Client: The target is a DUF2442 domain-containing protein from unclassified Spirochaetota: MLKIKDIKWVNGYKIKVLFDGNNEKICDLSDFLEKGDFVELKDISLFKQFRNTGLSIEWPNELDLSSDTLFYIGN

The starting nanobody, numbered sequentially along its chain, is: EVQLVESGGGLVQAGDSLRLSCTASGRSIYSSAVAWFRQAPGKEREFVSVILDVLGKTDYADSVRGRFSISADSAKNTVYLQMNSLKPEDTAVYYCAVDRVIRVNGVDLPENYKHWGQGTQVTVSS

Predicted structure:
């Protein structure tokens, strides 16, 4: 799995992910929030409380996405 | 607590169809990788199919591609496996499994799935 060097909030439900090897992608997570377990992250203050684990992004409510998922959805 | 219940197994003839269901509680199948694995007597658990509903992505083991179809109904929190043109080689206990982490690589590896159903028996006679 790709290592995540840094994650920054951009605006709305978009994050900027810096991967190992200086690859940078913008990930729009809006689709994840439309239904299912991630709906709680529509609260932007909770959304912004993400943490970089090095191989995933995690939120305080125990939701996470792997680095390869972020790479897949990123532009 | 995440729980998975499979149903729809049975005894059928070669060439018949069956539809398996996997209903989840405690976790949304929309926000999960949901997979079917199967295990024949004396063999290791093998990957059958996966759905990543939030990504609109499905995949299949080569042995079932074109015959099996996986789908999801998020309103019922249920994943289906439609099994057509069944063969005696498809005889196995079928398990559904859920990965807490959505991943696009390694979806065919049983060790990546944290929660498993009890299984449903499918027997295909010649």

Consultant: All structures, and all verdicts on whether binding rises, falls or holds, are computed rather than measured.

Client: What does Val101Arg in the binder's CDR3 do?

Consultant: The predicted effect is large and positive, so it enters the running best. Valine rested against the target's Ser66. Arginine keeps that contact, hydrogen-bonds to Ser56 and forms a salt bridge with Asp64. Contacts shift elsewhere too, but a long, positively charged side chain seems well suited to these polar, acidic strands.

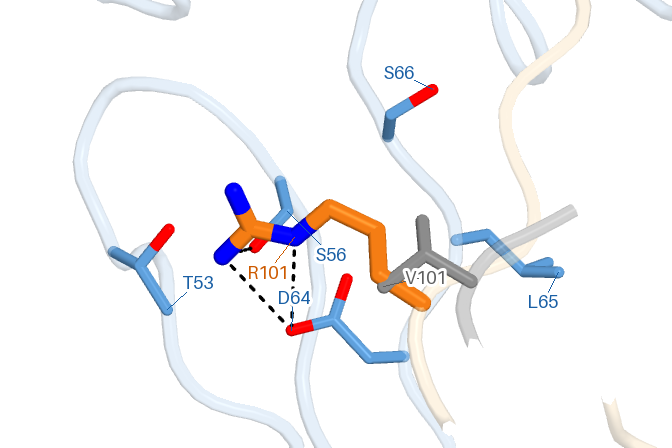
Val101Arg near target Ser56, Asp64 and Ser66, with the old side chain gray, the new one orange and target residues blue. Dashes in these pictures mark polar contacts in a single prediction; the description keeps to bonds found in a majority of the models.

Client: And Arg103His, further along that loop?

Consultant: It has a strongly negative predicted effect. Arginine only grazed the target's Met1, Ser66, Asp68 and Thr69, and histidine still brushes all but Met1. So small a difference does not explain the result, though losing positive charge near Asp68 may matter.

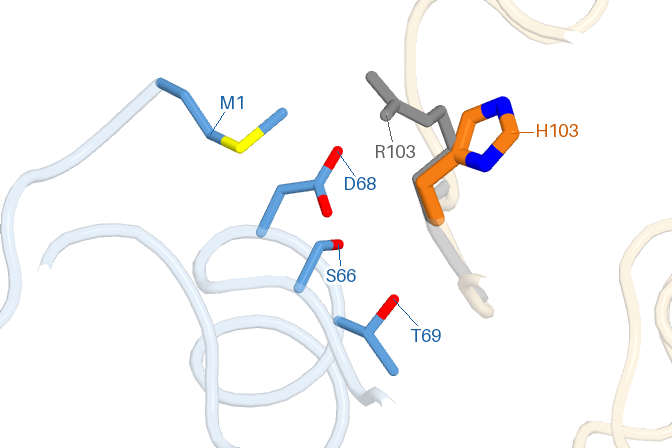
Arg103His beside target Met1, Ser66, Asp68 and Thr69.

Client: How does Arg101Tyr compare with the running best?

Consultant: The predicted effect is negative, by a wide margin. Tyrosine lies along the target's Asp64, Leu65 and Ser66, but the salt bridge and the hydrogen bond to Ser56 disappear. Bulk apparently cannot substitute for arginine's charge and hydrogen bonding.

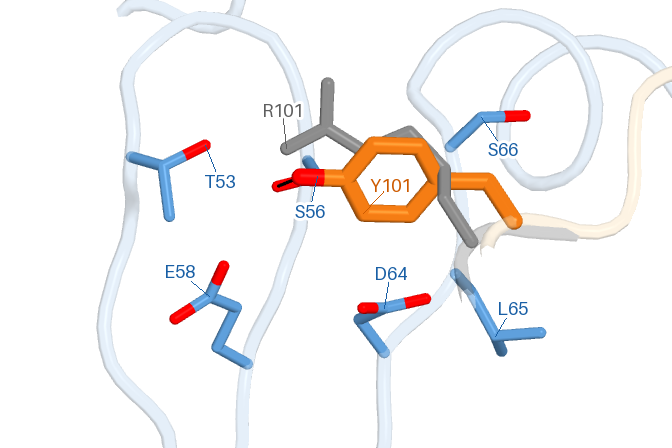
Arg101Tyr near target Ser56, Asp64, Leu65 and Ser66.

Client: What about Ile102Thr/Val104Ser, both in CDR3?

Consultant: Together they have a large negative predicted effect, and no reliable bound arrangement emerges. Ile102 touched the target's Leu65, with backbone hydrogen bonds to Asp64, Ser66 and Thr69. Val104 sat against the helix carrying Asp68, Thr69 and Tyr72. More polar side chains probably weaken this packing, but the trial cannot separate the replacements.

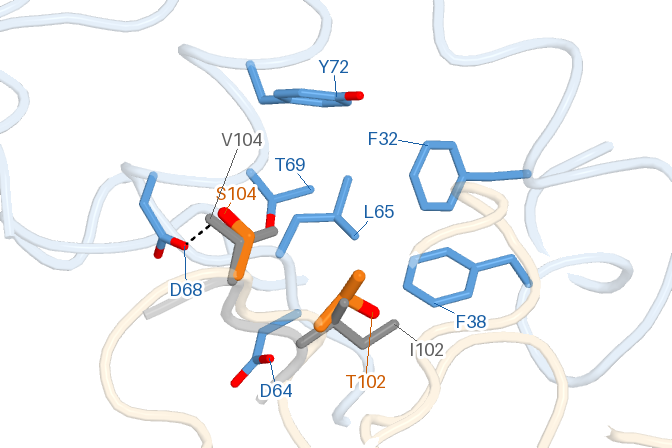
Ile102Thr/Val104Ser with target residues including Leu65, Asp68, Thr69 and Tyr72.

Client: What comes of Arg100Thr/Arg101Lys?

Consultant: A strongly negative predicted effect. The binder's Arg100 formed salt bridges with the target's Glu58 and Asp64 and hydrogen-bonded to the Glu62 backbone, whereas threonine hardly reaches Asp64. Lys101 keeps its own bridge to Asp64 but loses Ser56 and Ser66. Either replacement could be responsible, since both thin out this polar network.

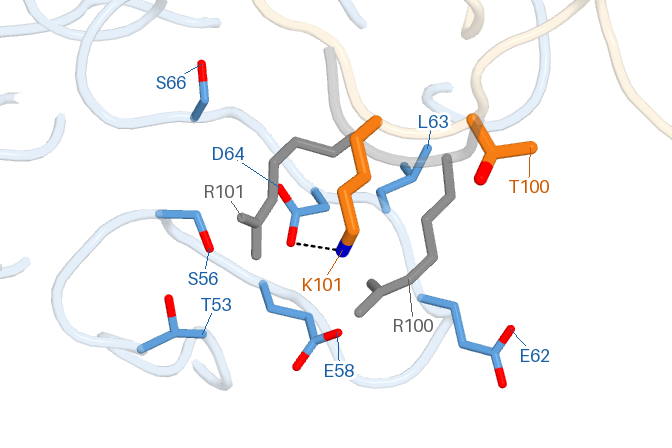
Arg100Thr/Arg101Lys near target Ser56, Glu58, Glu62, Asp64 and Ser66.

Client: How does Asn105Ile in CDR3 fare?

Consultant: Its predicted effect is positive, and it joins Arg101 in the running best. Isoleucine gives up asparagine's side-chain hydrogen bond to the target's Asp68, while still touching that residue and bonding to it through the backbone. No new contact explains the gain. Perhaps the lost bond was worth little in competition with water, or the branched side chain steadies the loop.

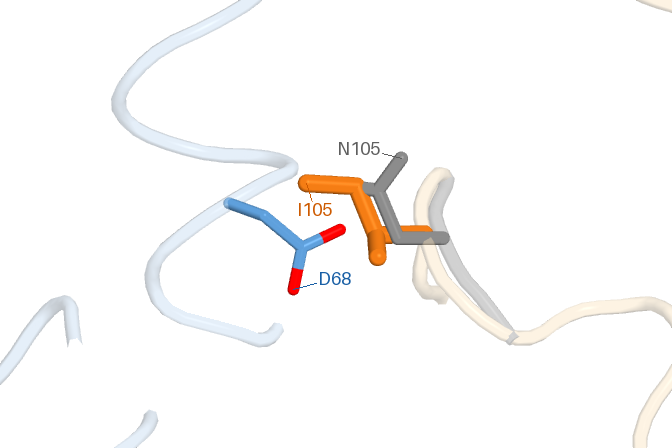
Asn105Ile beside target Asp68.

Client: What happens with Ile102Asn?

Consultant: The predicted effect is heavily negative, and the binder cannot be placed with confidence. In the running best, Ile102 nestles against the target's Phe38 and Leu65 while its backbone bonds to Asp64, Ser66 and Thr69. A polar amide likely suits that hydrophobic spot poorly, which may unsettle the backbone bonds too.

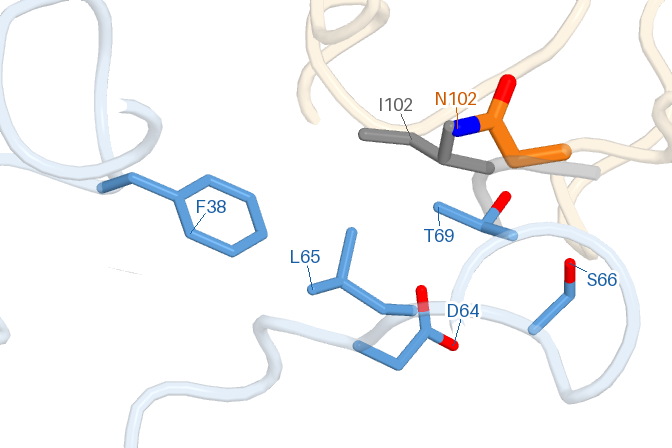
Ile102Asn among target Phe38, Asp64, Leu65, Ser66 and Thr69.

Client: What does Tyr30Lys do in CDR1?

Consultant: It brings a large negative predicted effect. Tyrosine hydrogen-bonded to the backbone of the target's Phe32 and lay across Lys35, Gly36 and Phe38. Lysine retains only Gly36, and the binder's Arg100 also loses its bridge to Asp64. A flexible chain probably covers this surface less well than a ring, and target Lys35 may repel it.

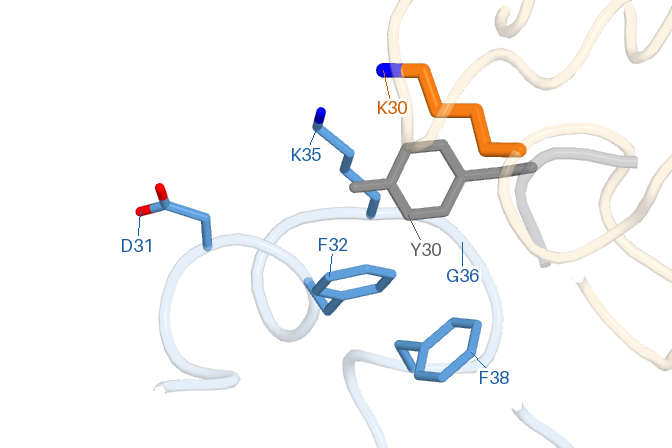
Tyr30Lys near target Phe32, Lys35, Gly36 and Phe38.

Client: And Val104Ser alone?

Consultant: The predicted effect is sharply negative, with no dependable model of the complex. Valine touched the target's Asp68 and Tyr72 and bonded to Asp68 through its backbone. Serine presumably offers too little nonpolar surface for the Tyr72 ring. This replacement could account for the earlier Ile102Thr/Val104Ser result, so the effect of Thr102 remains unknown.

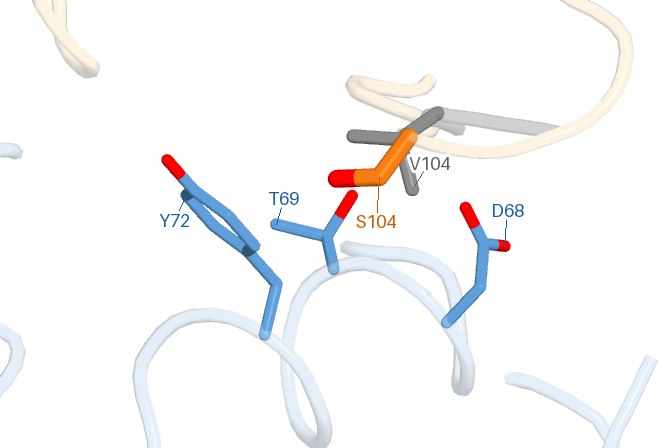
Val104Ser beside target Asp68, Thr69 and Tyr72.

Client: Where does Ile105Tyr land?

Consultant: Below the running best, with a negative predicted effect. Both side chains touch the target's Asp68 and the backbone hydrogen bond persists, so the contacts do not explain the difference. The larger ring finds no additional partner.

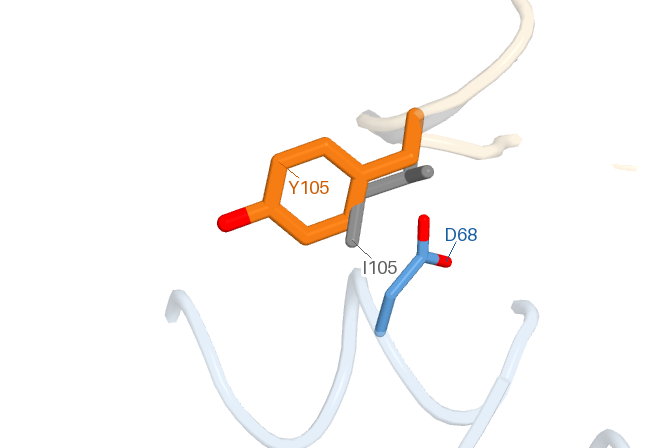
Ile105Tyr beside target Asp68.

Client: What about Arg103Leu?

Consultant: Here the predicted effect is large and negative. Leucine loses even arginine's faint contacts with the target's Ser66, Asp68 and Thr69, and some CDR1 and CDR2 contacts drop away. With histidine also faring badly, arginine may contribute through longer-range attraction or loop shape, although the contacts establish neither.

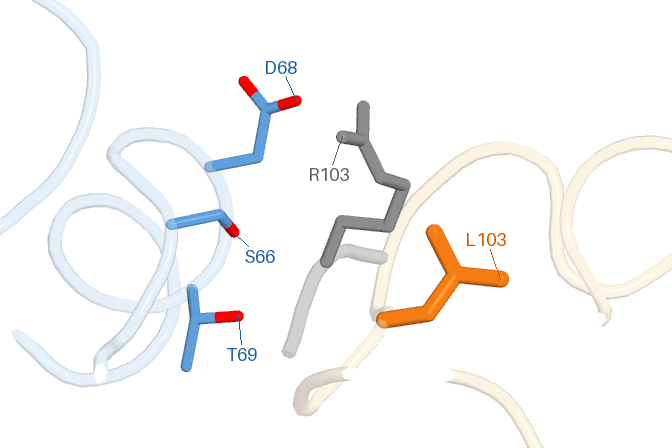
Arg103Leu near target Ser66, Asp68 and Thr69.

Client: How does Tyr30His/Lys57Tyr turn out, spanning CDR1 and CDR2?

Consultant: The pair's predicted effect is strongly negative. His30 stays against the target's Lys35 and Gly36 but misses Phe38 and the hydrogen bond to Phe32, perhaps because it is shorter. Lys57 leaned on the target's Tyr72, whereas Tyr57 finds no lasting partner. Both sites lose contact, so neither can be singled out.

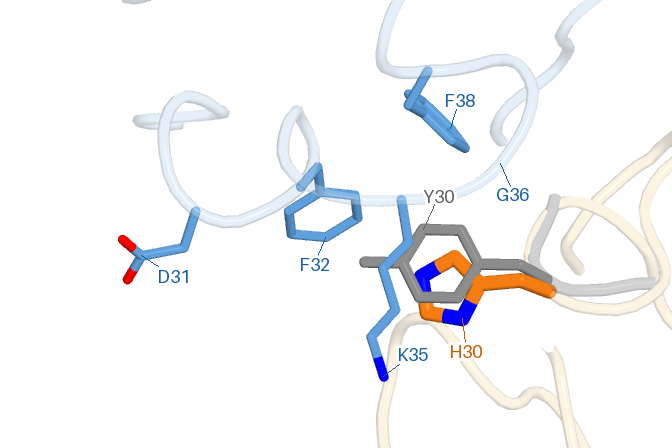
Tyr30His near target Phe32, Lys35, Gly36 and Phe38.

Client: And Ile29Val/Val104Ile, in CDR1 and CDR3?

Consultant: The predicted effect is positive, and both are carried into the running best. Binder position 29 makes no persistent target contact either way, though neighboring Ser28 regains a backbone hydrogen bond to the target's Asp37. Ile104 keeps its backbone bond to Asp68 and its contact with Tyr72, but no longer presses against Asp68. Isoleucine may fit the aromatic ring better, or Val29 may adjust CDR1; the credit cannot be divided.

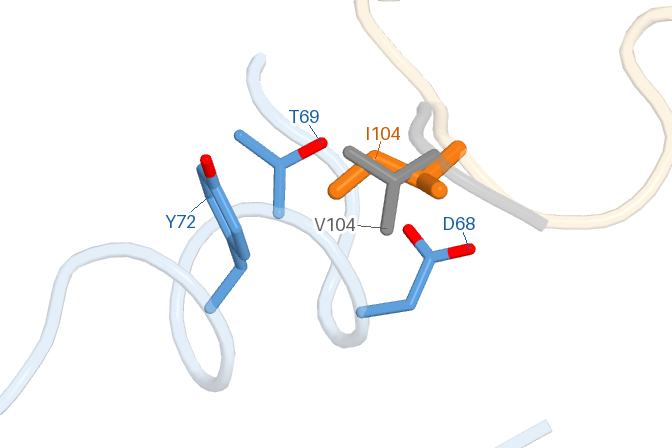
Val104Ile beside target Asp68, Thr69 and Tyr72.

Client: What does Tyr30Arg/Arg101Met give?

Consultant: A large negative predicted effect. Of tyrosine's partners on the target, Arg30 keeps only Lys35. Met101 still touches Asp64 and Ser66, but has no salt bridge or hydrogen bond to Ser56. Both losses echo earlier trials and plausibly contribute, in unknown shares.

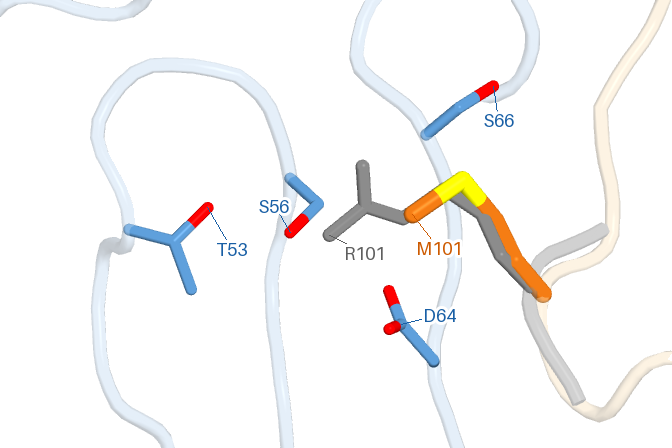
Arg101Met near target Ser56, Asp64 and Ser66.

Client: What about Arg100Ala/Ile105Thr?

Consultant: For this pair the predicted effect is negative. Alanine gives up the salt bridges to the target's Glu58 and Asp64 and the bond to the Glu62 backbone. Thr105 adds a side-chain hydrogen bond to Asp68, as asparagine had. The lost charge is a plausible cause, but neither replacement is tested alone.

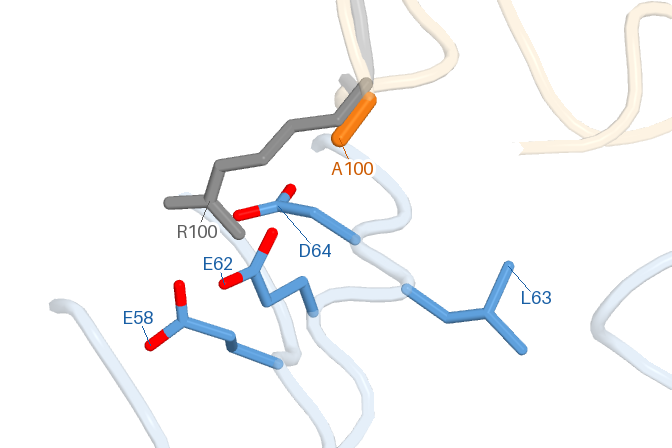
Arg100Ala near target Glu58, Glu62, Leu63 and Asp64.

Client: How does Tyr30Trp do?

Consultant: It has a negative predicted effect, though milder than lysine's. Tryptophan keeps the hydrogen bond to the target's Phe32 backbone, adds one to the Lys35 backbone and still covers Lys35 and Gly36. However, both it and the binder's Ile102 lose touch with Phe38. The bigger ring seems to reproduce only part of tyrosine's fit.

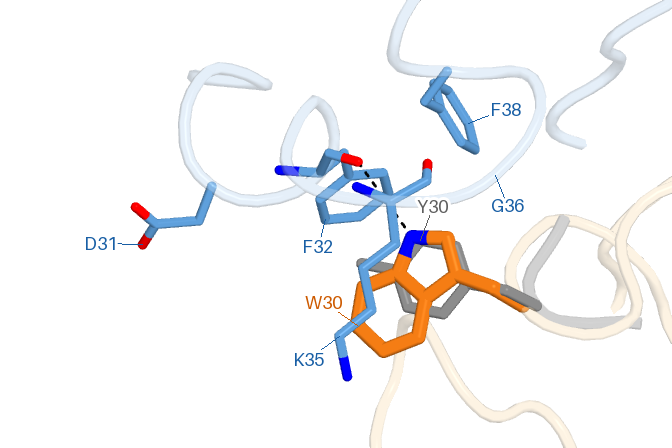
Tyr30Trp near target Phe32, Lys35, Gly36 and Phe38.

Client: And Tyr30Gln/Leu55Asn?

Consultant: The predicted effect is strongly negative, leaving no trustworthy binding arrangement. Tyr30's ring is gone from the target's Lys35, Gly36 and Phe38, and Leu55 in CDR2 had rested against Phe32 and Thr69. Polar amides probably serve this largely hydrophobic region poorly, though their separate effects are unknown.

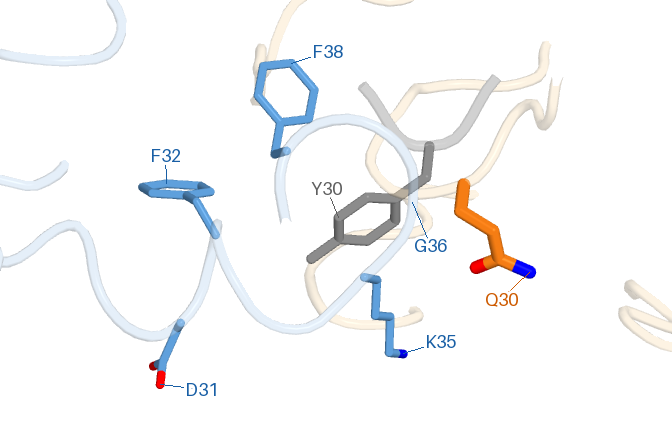
Tyr30Gln near target Phe32, Lys35, Gly36 and Phe38.

Client: Which design comes out best overall?

Consultant: The one carrying Ile29Val/Val101Arg/Val104Ile/Asn105Ile. Its predicted effect relative to the start is large and positive, and its interface is modelled with confidence. The sequence is: EVQLVESGGGLVQAGDSLRLSCTASGRSVYSSAVAWFRQAPGKEREFVSVILDVLGKTDYADSVRGRFSISADSAKNTVYLQMNSLKPEDTAVYYCAVDRRIRIIGVDLPENYKHWGQGTQVTVSS

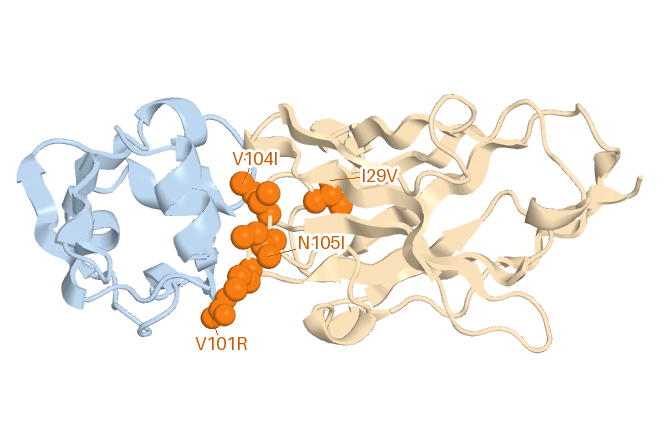
The final complex, with the target pale blue, the binder pale orange and side chains that differ from the start as orange spheres.

Client: So what does this target want from a binder?

Consultant: The predictions favor a CDR3 that combines positive charge with compact hydrophobic side chains. Binder Arg101 pairs with target Asp64 and Ser56, and Arg100 reaches Glu58, Glu62 and Asp64, although its importance rests on paired replacements. Arg103 is also preferred despite its scant contact.

Binder Ile102 fits against target Phe38 and Leu65, with its backbone bonded along the target's strand. Position 104 suits valine or isoleucine against Tyr72, and position 105 favors isoleucine beside Asp68. In CDR1, tyrosine is the favored residue at 30, bonding to the Phe32 backbone while touching Phe38. In CDR2, Val54 and Leu55 cover target Phe32 and Lys57 meets Tyr72, though none is tested alone.

The predictions argue against removing the arginines at 100, 101 and 103, putting small polar residues at 102 or 104, placing tyrosine at 105, or replacing Tyr30, even with another aromatic residue.